Nanobody designs against biotin attachment protein

Target, biotin attachment protein (possibly a single domain of it): MAEYTVVLPQYGMGMQDGEIVRWLKQPGDVVNEGDTLVEVEAAKTTVEVPSPVSGTLTRIVAEVGETIDVRAPIAIIETA

Starting nanobody, numbered sequentially along the chain: QVQLVESGGGLVQAGGSLRLSCAASGYTSGLFGMGWFRQAPGKEREGVAAMILATGQPLYADSVKGRFTISRDKGKNTVYLQMDSLKPEDTATYYCAASLLLADEDGGYHWGQGTQVTVSS

The two are predicted to dock like this:
Amino acid sequence: MAEYTVVLPQYGMGMQDGEIVRWLKQPGDVVNEGDTLVEVEAAKTTVEVPSPVSGTLTRIVAEVGETIDVRAPIAIIETA
Amino acid sequence: QVQLVESGGGLVQAGGSLRLSCAASGYTSGLFGMGWFRQAPGKEREGVAAMILATGQPLYADSVKGRFTISRDKGKNTVYLQMDSLKPEDTATYYCAASLLLADEDGGYHWGQGTQVTVSS
């Protein structure tokens, strides 16, 4: 069993943080690698953040409306 | 570890073009984005262009909009930077960078070794 921490990725020029816009998955949901987990806004750009692994989304760390530093945890996914 | 291999740099006259490429290999699970930064002697490293790999969405610095185009091969972790209408001010070492979704020790971008672009007048 492995636990994976998903972080807010850096993608904008000079980006230091981003705002969680909405979650497309809920705790307990099974996710496949590539499924969209969350929409984030930074650098006047909204992007979809996909799951990096297949597993179960067990925890949402960053809630809608929160501003999160780049590379800070946003979700936990557990695999078999 | 993800490994980034750049190519395509060189010497070119002002107004000319170059195409940079960067291939990501090794551990690429959770690779979110790839892009290019540059650093001229005595200056800070600055972002040039980036692409969100899942969607192909490009992002550009204002100084290169309309002149540079980032693209990727579908199904590969390779991005390209087409640099047109080059100016002497574009002279710099260009670094490929990768952004990852999983927590790691680096805390930011993973970097290539850099390729030199020199634009003569």

All structures and binding outcomes here were predicted computationally, and none was measured in an experiment.

Design 1. The starting nanobody, as the first parent, received F32Y, L59K and S99Q. F32 in CDR1 had rested against target P9, Y11, V49 and P50, L59 in CDR2 against target Y11, and S99 in CDR3 had hydrogen-bonded to the target Q10 backbone. The result was a large predicted loss. No reliable binding pose emerged, and no single edit could be blamed.

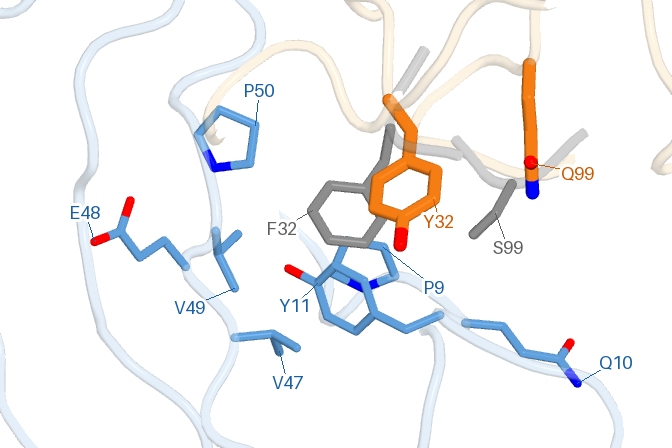
F32Y and S99Q near target P9, Q10, Y11 and P50, with old side chains gray, new ones orange and target residues blue. Dashes in these pictures mark polar contacts in a single prediction; the discussion ignores those that don't recur across predictions.

Design 2. L59K was made alone, replacing the leucine beside target Y11. This design was expected to be a weaker binder. K59 still lay against the ring, and binder Q57 gained a hydrogen bond to the Y11 backbone. A flexible, charged lysine may have covered the aromatic surface less well in this setting.

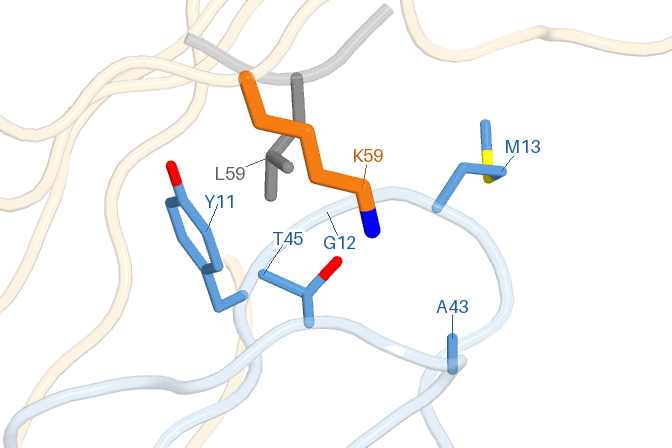
L59K with target Y11, G12 and M13.

Design 3. G33T added a small branched side chain in CDR1, where glycine had made no consistent target contact. Predicted binding was essentially unchanged. T33 reached target Y11, but the contact brought no evident benefit, and the edit was not kept.

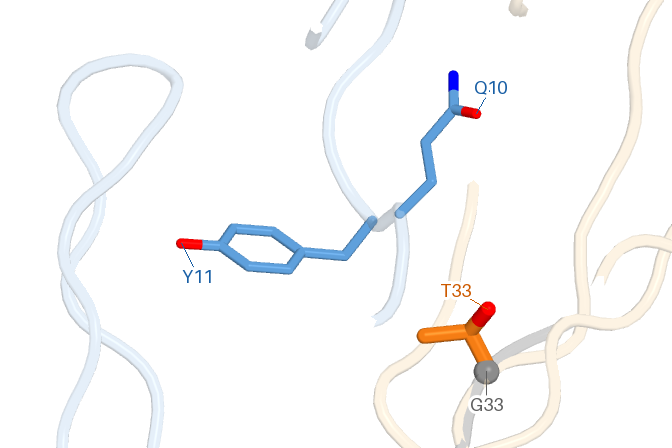
G33T with target Q10 and Y11.

Design 4. F32Y, G33T and L59K were combined. F32 and L59 had both touched target Y11, while G33 had no steady partner. The combination was computed to be strongly unfavorable, and its pose was unresolved. It shared F32Y and L59K with design 1, suggesting that this pair was poorly tolerated in the starting sequence.

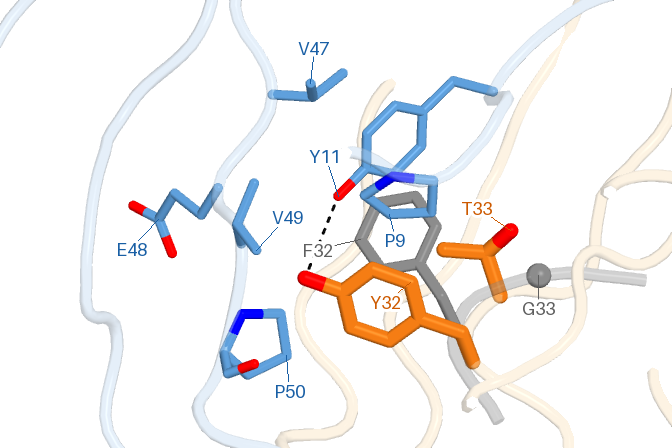
F32Y and G33T with target P9, Y11, V49 and P50.

Design 5. L101P changed a CDR3 leucine that had contacted target P9, P50 and P52 and formed a main-chain hydrogen bond with target V7. A predicted loss followed. P101 retained that bond and the P9 and P52 contacts, but exchanged P50 for V49. The short, rigid ring probably fitted this hydrophobic patch less well than leucine.

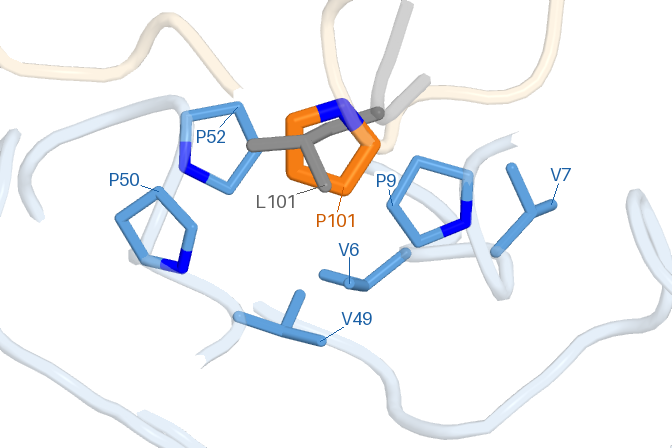
L101P with target V7, P9, V49, P50 and P52.

Design 6. The edits were F32Y, L100N and L102F. F32 had covered the patch around target P9; in CDR3, L100 and L102 had backbone hydrogen bonds to target R71, and L102 also touched target Y4 and P52. A weaker binder was expected. Y32 bonded to the target E48 backbone and F102 added target V53, but N100 only grazed the target. Both backbone bonds to R71 disappeared, which may have outweighed the additions.

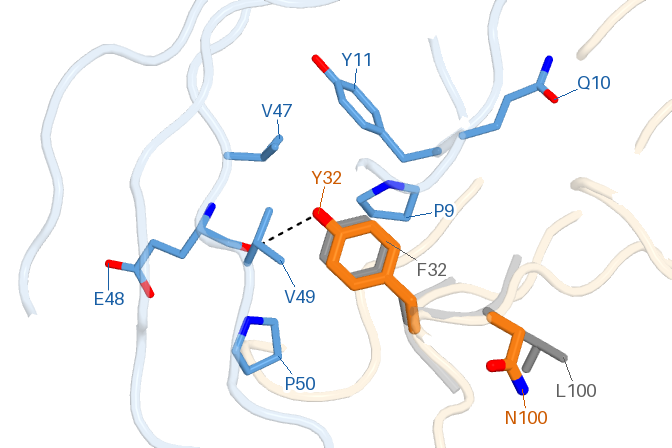
F32Y and L100N with target P9, Q10, Y11 and E48.

Design 7. F32Y and S99Q were joined by L102Y. The old residues had contacted the target's P9 patch, Q10 backbone, and Y4, P52 and R71, respectively. This gave a large predicted gain and became the parent. Y32 sat on target P9 and P50, and Y102 preserved the leucine's contacts. Q99 kept the Q10 bond, lay along P9 and Q10, and hydrogen-bonded to R71. Binder G30 and Q57 gained bonds to target P52 and Y11, although a few packing contacts elsewhere were lost. Glutamine's longer reach plausibly helped, but the edits' contributions could not be separated.

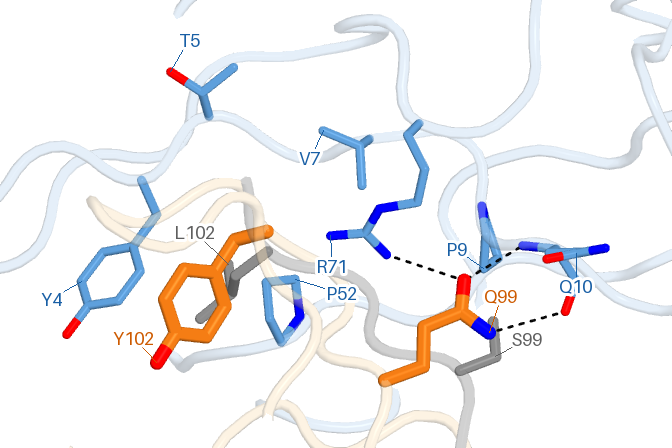
L102Y and S99Q with target Y4, P9, Q10, P52 and R71.

Design 8. Q99D placed an acid where glutamine had spanned target P9, Q10 and R71. The edit was computed to be highly unfavorable. D99 formed a salt bridge with R71 and kept the Q10 backbone bond, but stopped packing against Q10. Binder S29 replaced G30 in bonding to target P52. The charge pair apparently did not repay the shorter reach and the cost of desolvating a carboxylate.

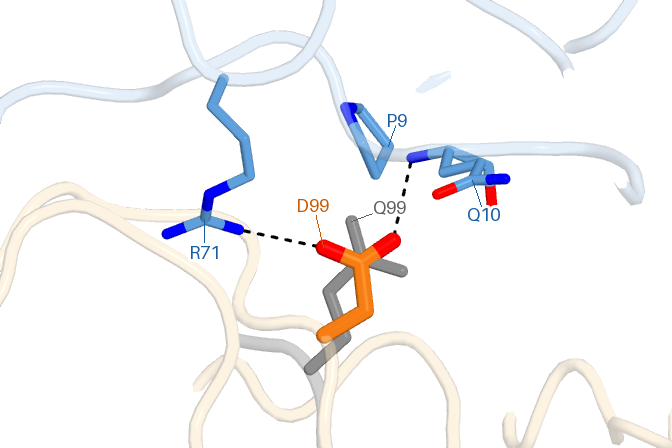
Q99D with target P9, Q10 and R71.

Design 9. A50F enlarged a CDR2 residue that had only brushed target M13. There was no appreciable predicted change, and the parent was retained. F50 approached target Q10 and M13 only loosely. Binder Y32 gained contact with target Y11 while binder Q57 lost it, so small changes may have canceled.

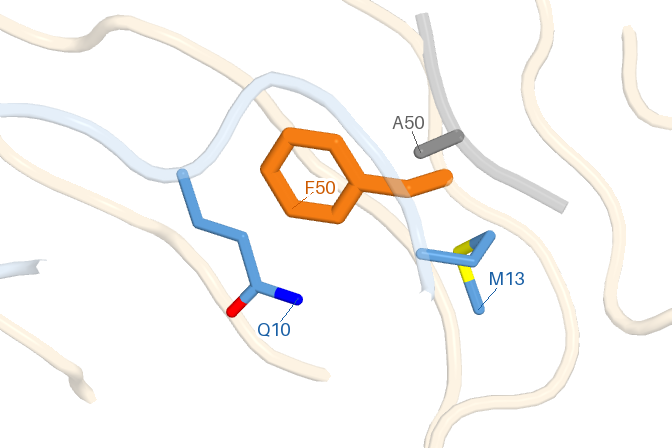
A50F with target Q10 and M13.

Design 10. Y32N exchanged the ring lying on target P9 and P50 for a small amide. The design was expected to be a much weaker binder. N32 touched P9 and bonded to the target Q10 backbone but no longer reached P50, and binder G30 and Q57 lost their bonds. The prolines likely needed a broad nonpolar face more than another hydrogen bond.

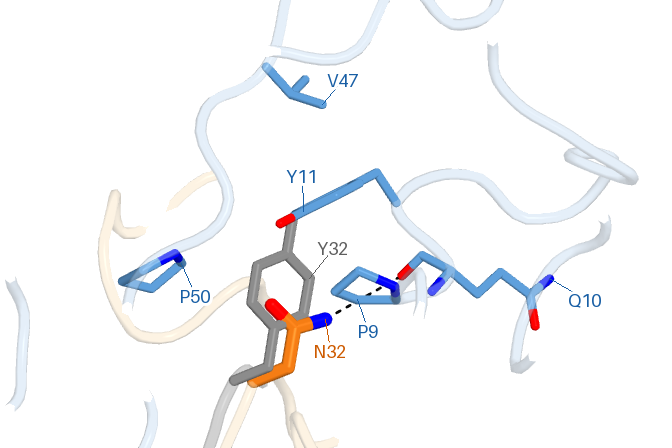
Y32N with target P9, Q10, Y11 and P50.

Design 11. Y32D put a carboxylate in place of the same ring on target P9 and P50. The predicted loss was large, and the nanobody could not be placed with confidence. As with asparagine, losing the ring was a likely cause, here with a charge added beside nonpolar residues.

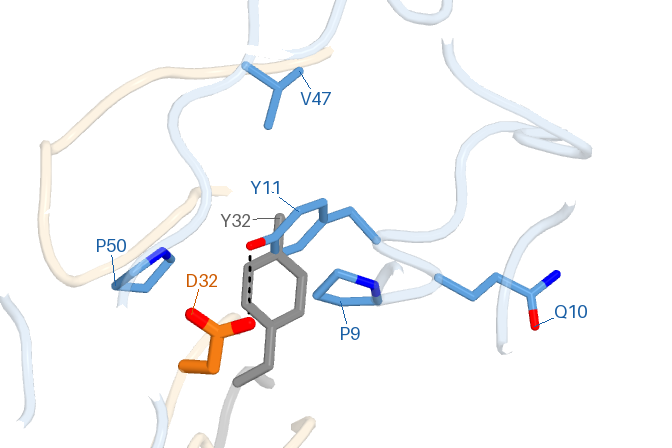
Y32D with target P9, Q10, Y11 and P50.

Design 12. I52R, Q99N and L100I were made together. I52 in CDR2 had touched target Y11, Q99 had linked target P9, Q10 and R71, and the L100 backbone had bonded to R71. The set was computed to be very unfavorable. R52 stayed on Y11 and added a bond to the target E48 backbone, and I100 kept its bond. N99 held only the Q10 backbone, and binder Y102 let go of R71. Shortening residue 99 may again have mattered, though it was not isolated.

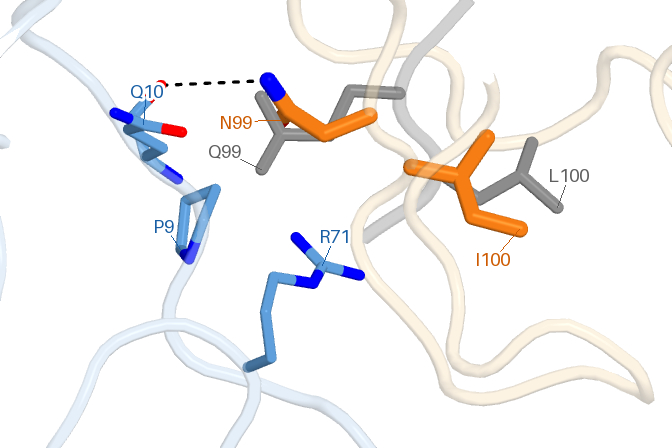
Q99N and L100I with target P9, Q10 and R71.

Design 13. This design carried Y32M with the CDR3 edits G108Y and Y109A. Y32 had covered target P9 and P50, G108 had skimmed target R71, and Y109 had lain against R71 while bonding to target Q10. A far weaker binder was expected, with no dependable pose. Removing two contacting rings or crowding position 108 could each have contributed.

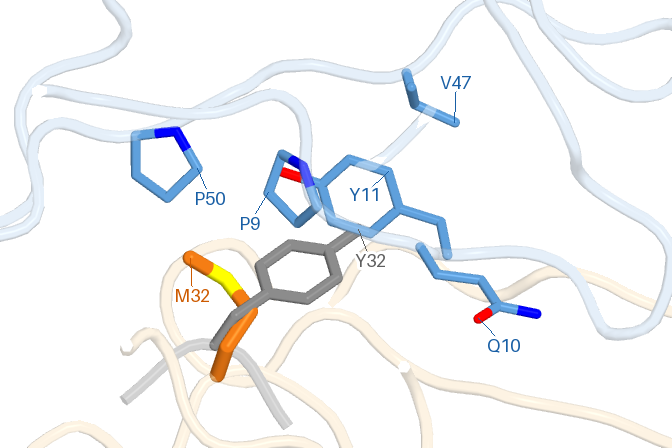
Y32M with target P9, Q10, Y11 and P50.

Design 14. L101D replaced the leucine nestled among target P9, P50 and P52, whose backbone paired with target V7. A large predicted loss resulted, and the pose became uncertain. Three prolines offered little to stabilize a buried charge. Together with design 5, this suggested a need for a sizable hydrophobic side chain.

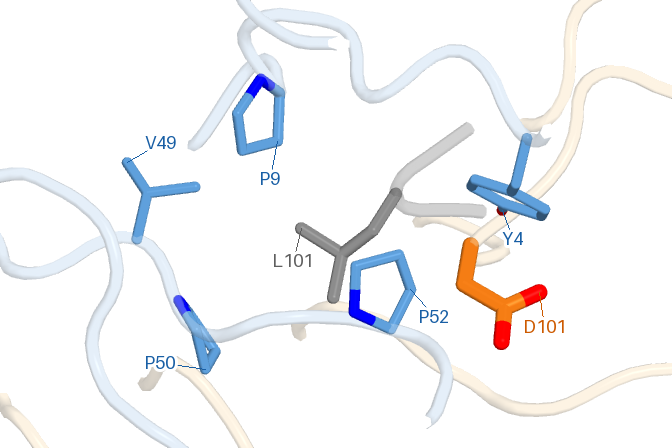
L101D with target P9, V49, P50 and P52.

Design 15. Y27M, G30M and Y102M introduced three methionines. In CDR1, Y27 had hydrogen-bonded to target Y4 and G30 to the target P52 backbone; Y102 had touched both and bonded to target R71. The edits were computed to be markedly unfavorable. M27 made no lasting contact, while M30 and M102 lay against Y4. None of the three engaged P52, a plausible cost, and binder Q57 also left target Y11.

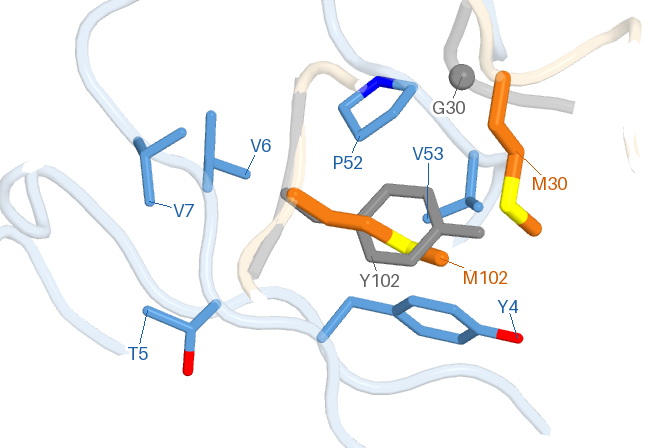
Y102M and G30M with target Y4, P52 and V53.

Design 16. G33T was tried on the design 7 parent, where G33 again lacked a steady target contact. It produced a predicted gain and was carried forward. T33 made no steady contact either, so the interface contacts did not explain the result. Threonine may have restrained CDR1 next to Y32.

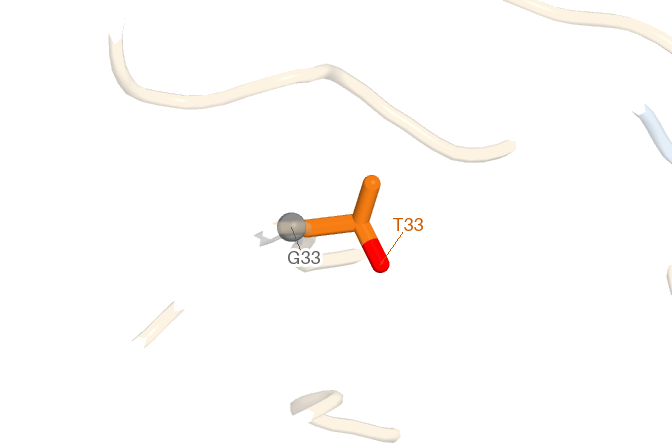
G33T, with no target residue close enough to be drawn.

Design 17. A50F, L59K and L100F were added. A50 had been in marginal contact with target M13, L59 had leaned on target Y11, and the L100 backbone had bonded to target R71. This design was expected to be a stronger binder and became the parent. F50 now lay along the target loop from Q10 to M13, K59 and F100 preserved the old contacts, and binder S29 bonded to the target P52 backbone. The wider loop coverage may have helped, but A50F alone had been neutral and L59K alone unfavorable in earlier parents, so no edit could be credited individually.

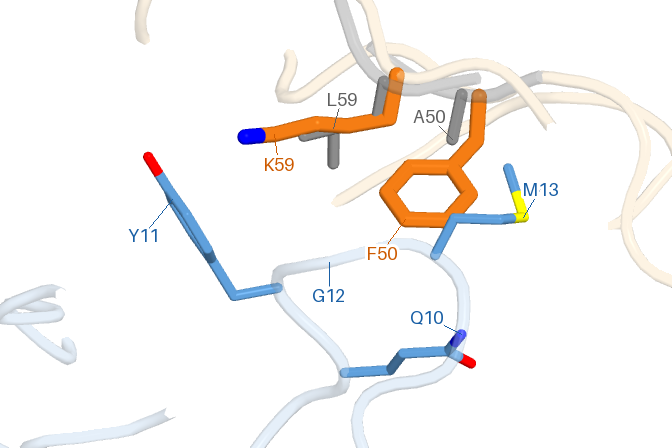
A50F and L59K with target Q10, Y11, G12 and M13.

Design 18. G108S added a hydroxyl-bearing side chain where glycine had passed close to target R71. Predicted binding stayed about level, and the edit was dropped. S108 only grazed target V7 and R71. Binder Q99 and F100 lost their bonds to R71 without an evident penalty, suggesting that those bonds were not individually decisive.

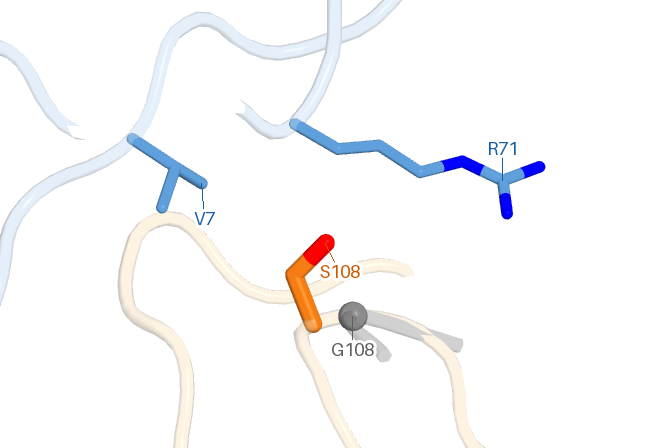
G108S with target V7 and R71.

Design 17 was the best overall, carrying F32Y, G33T, A50F, L59K, S99Q, L100F and L102Y. It had a confidently modelled interface and was expected to be a much stronger binder than the start.

Final sequence: QVQLVESGGGLVQAGGSLRLSCAASGYTSGLYTMGWFRQAPGKEREGVAFMILATGQPKYADSVKGRFTISRDKGKNTVYLQMDSLKPEDTATYYCAAQFLYADEDGGYHWGQGTQVTVSS

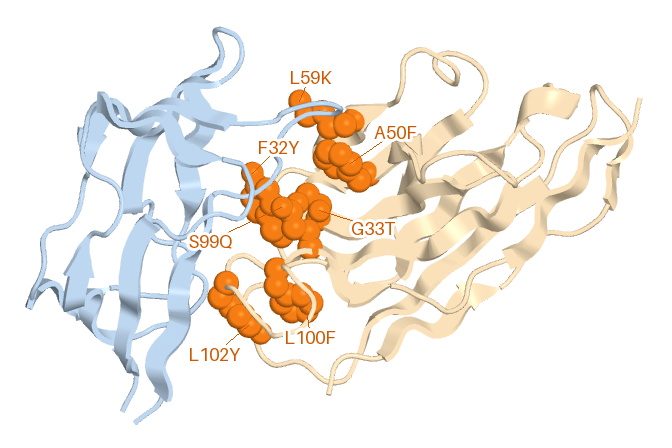
The final complex, with the target pale blue, the binder pale orange and side chains that differ from the start as orange spheres.

For this target, the predictions favored nonpolar cover over its P9, P50 and P52, supplied by leucine at binder position 101 and an aromatic ring at 32. Main-chain bonds from binder 101 and 103 held the target strand at V7 and T5, while binder S29 and G30 held P52. Tyrosine at 102 suited target Y4 and P52. At 99, a long, neutral glutamine linked target P9, Q10 and R71. Binder F50, I52, Q57 and K59 gathered around the target's Y11 loop, and threonine at 33 helped without a steady contact.

The predictions disfavored small polar or acidic residues at 32, proline or aspartate at 101, and aspartate at 99 despite its salt bridge. Context also mattered: Y32, T33, K59 and Q99 had appeared in combinations with large predicted losses, yet all four coexisted in the best design.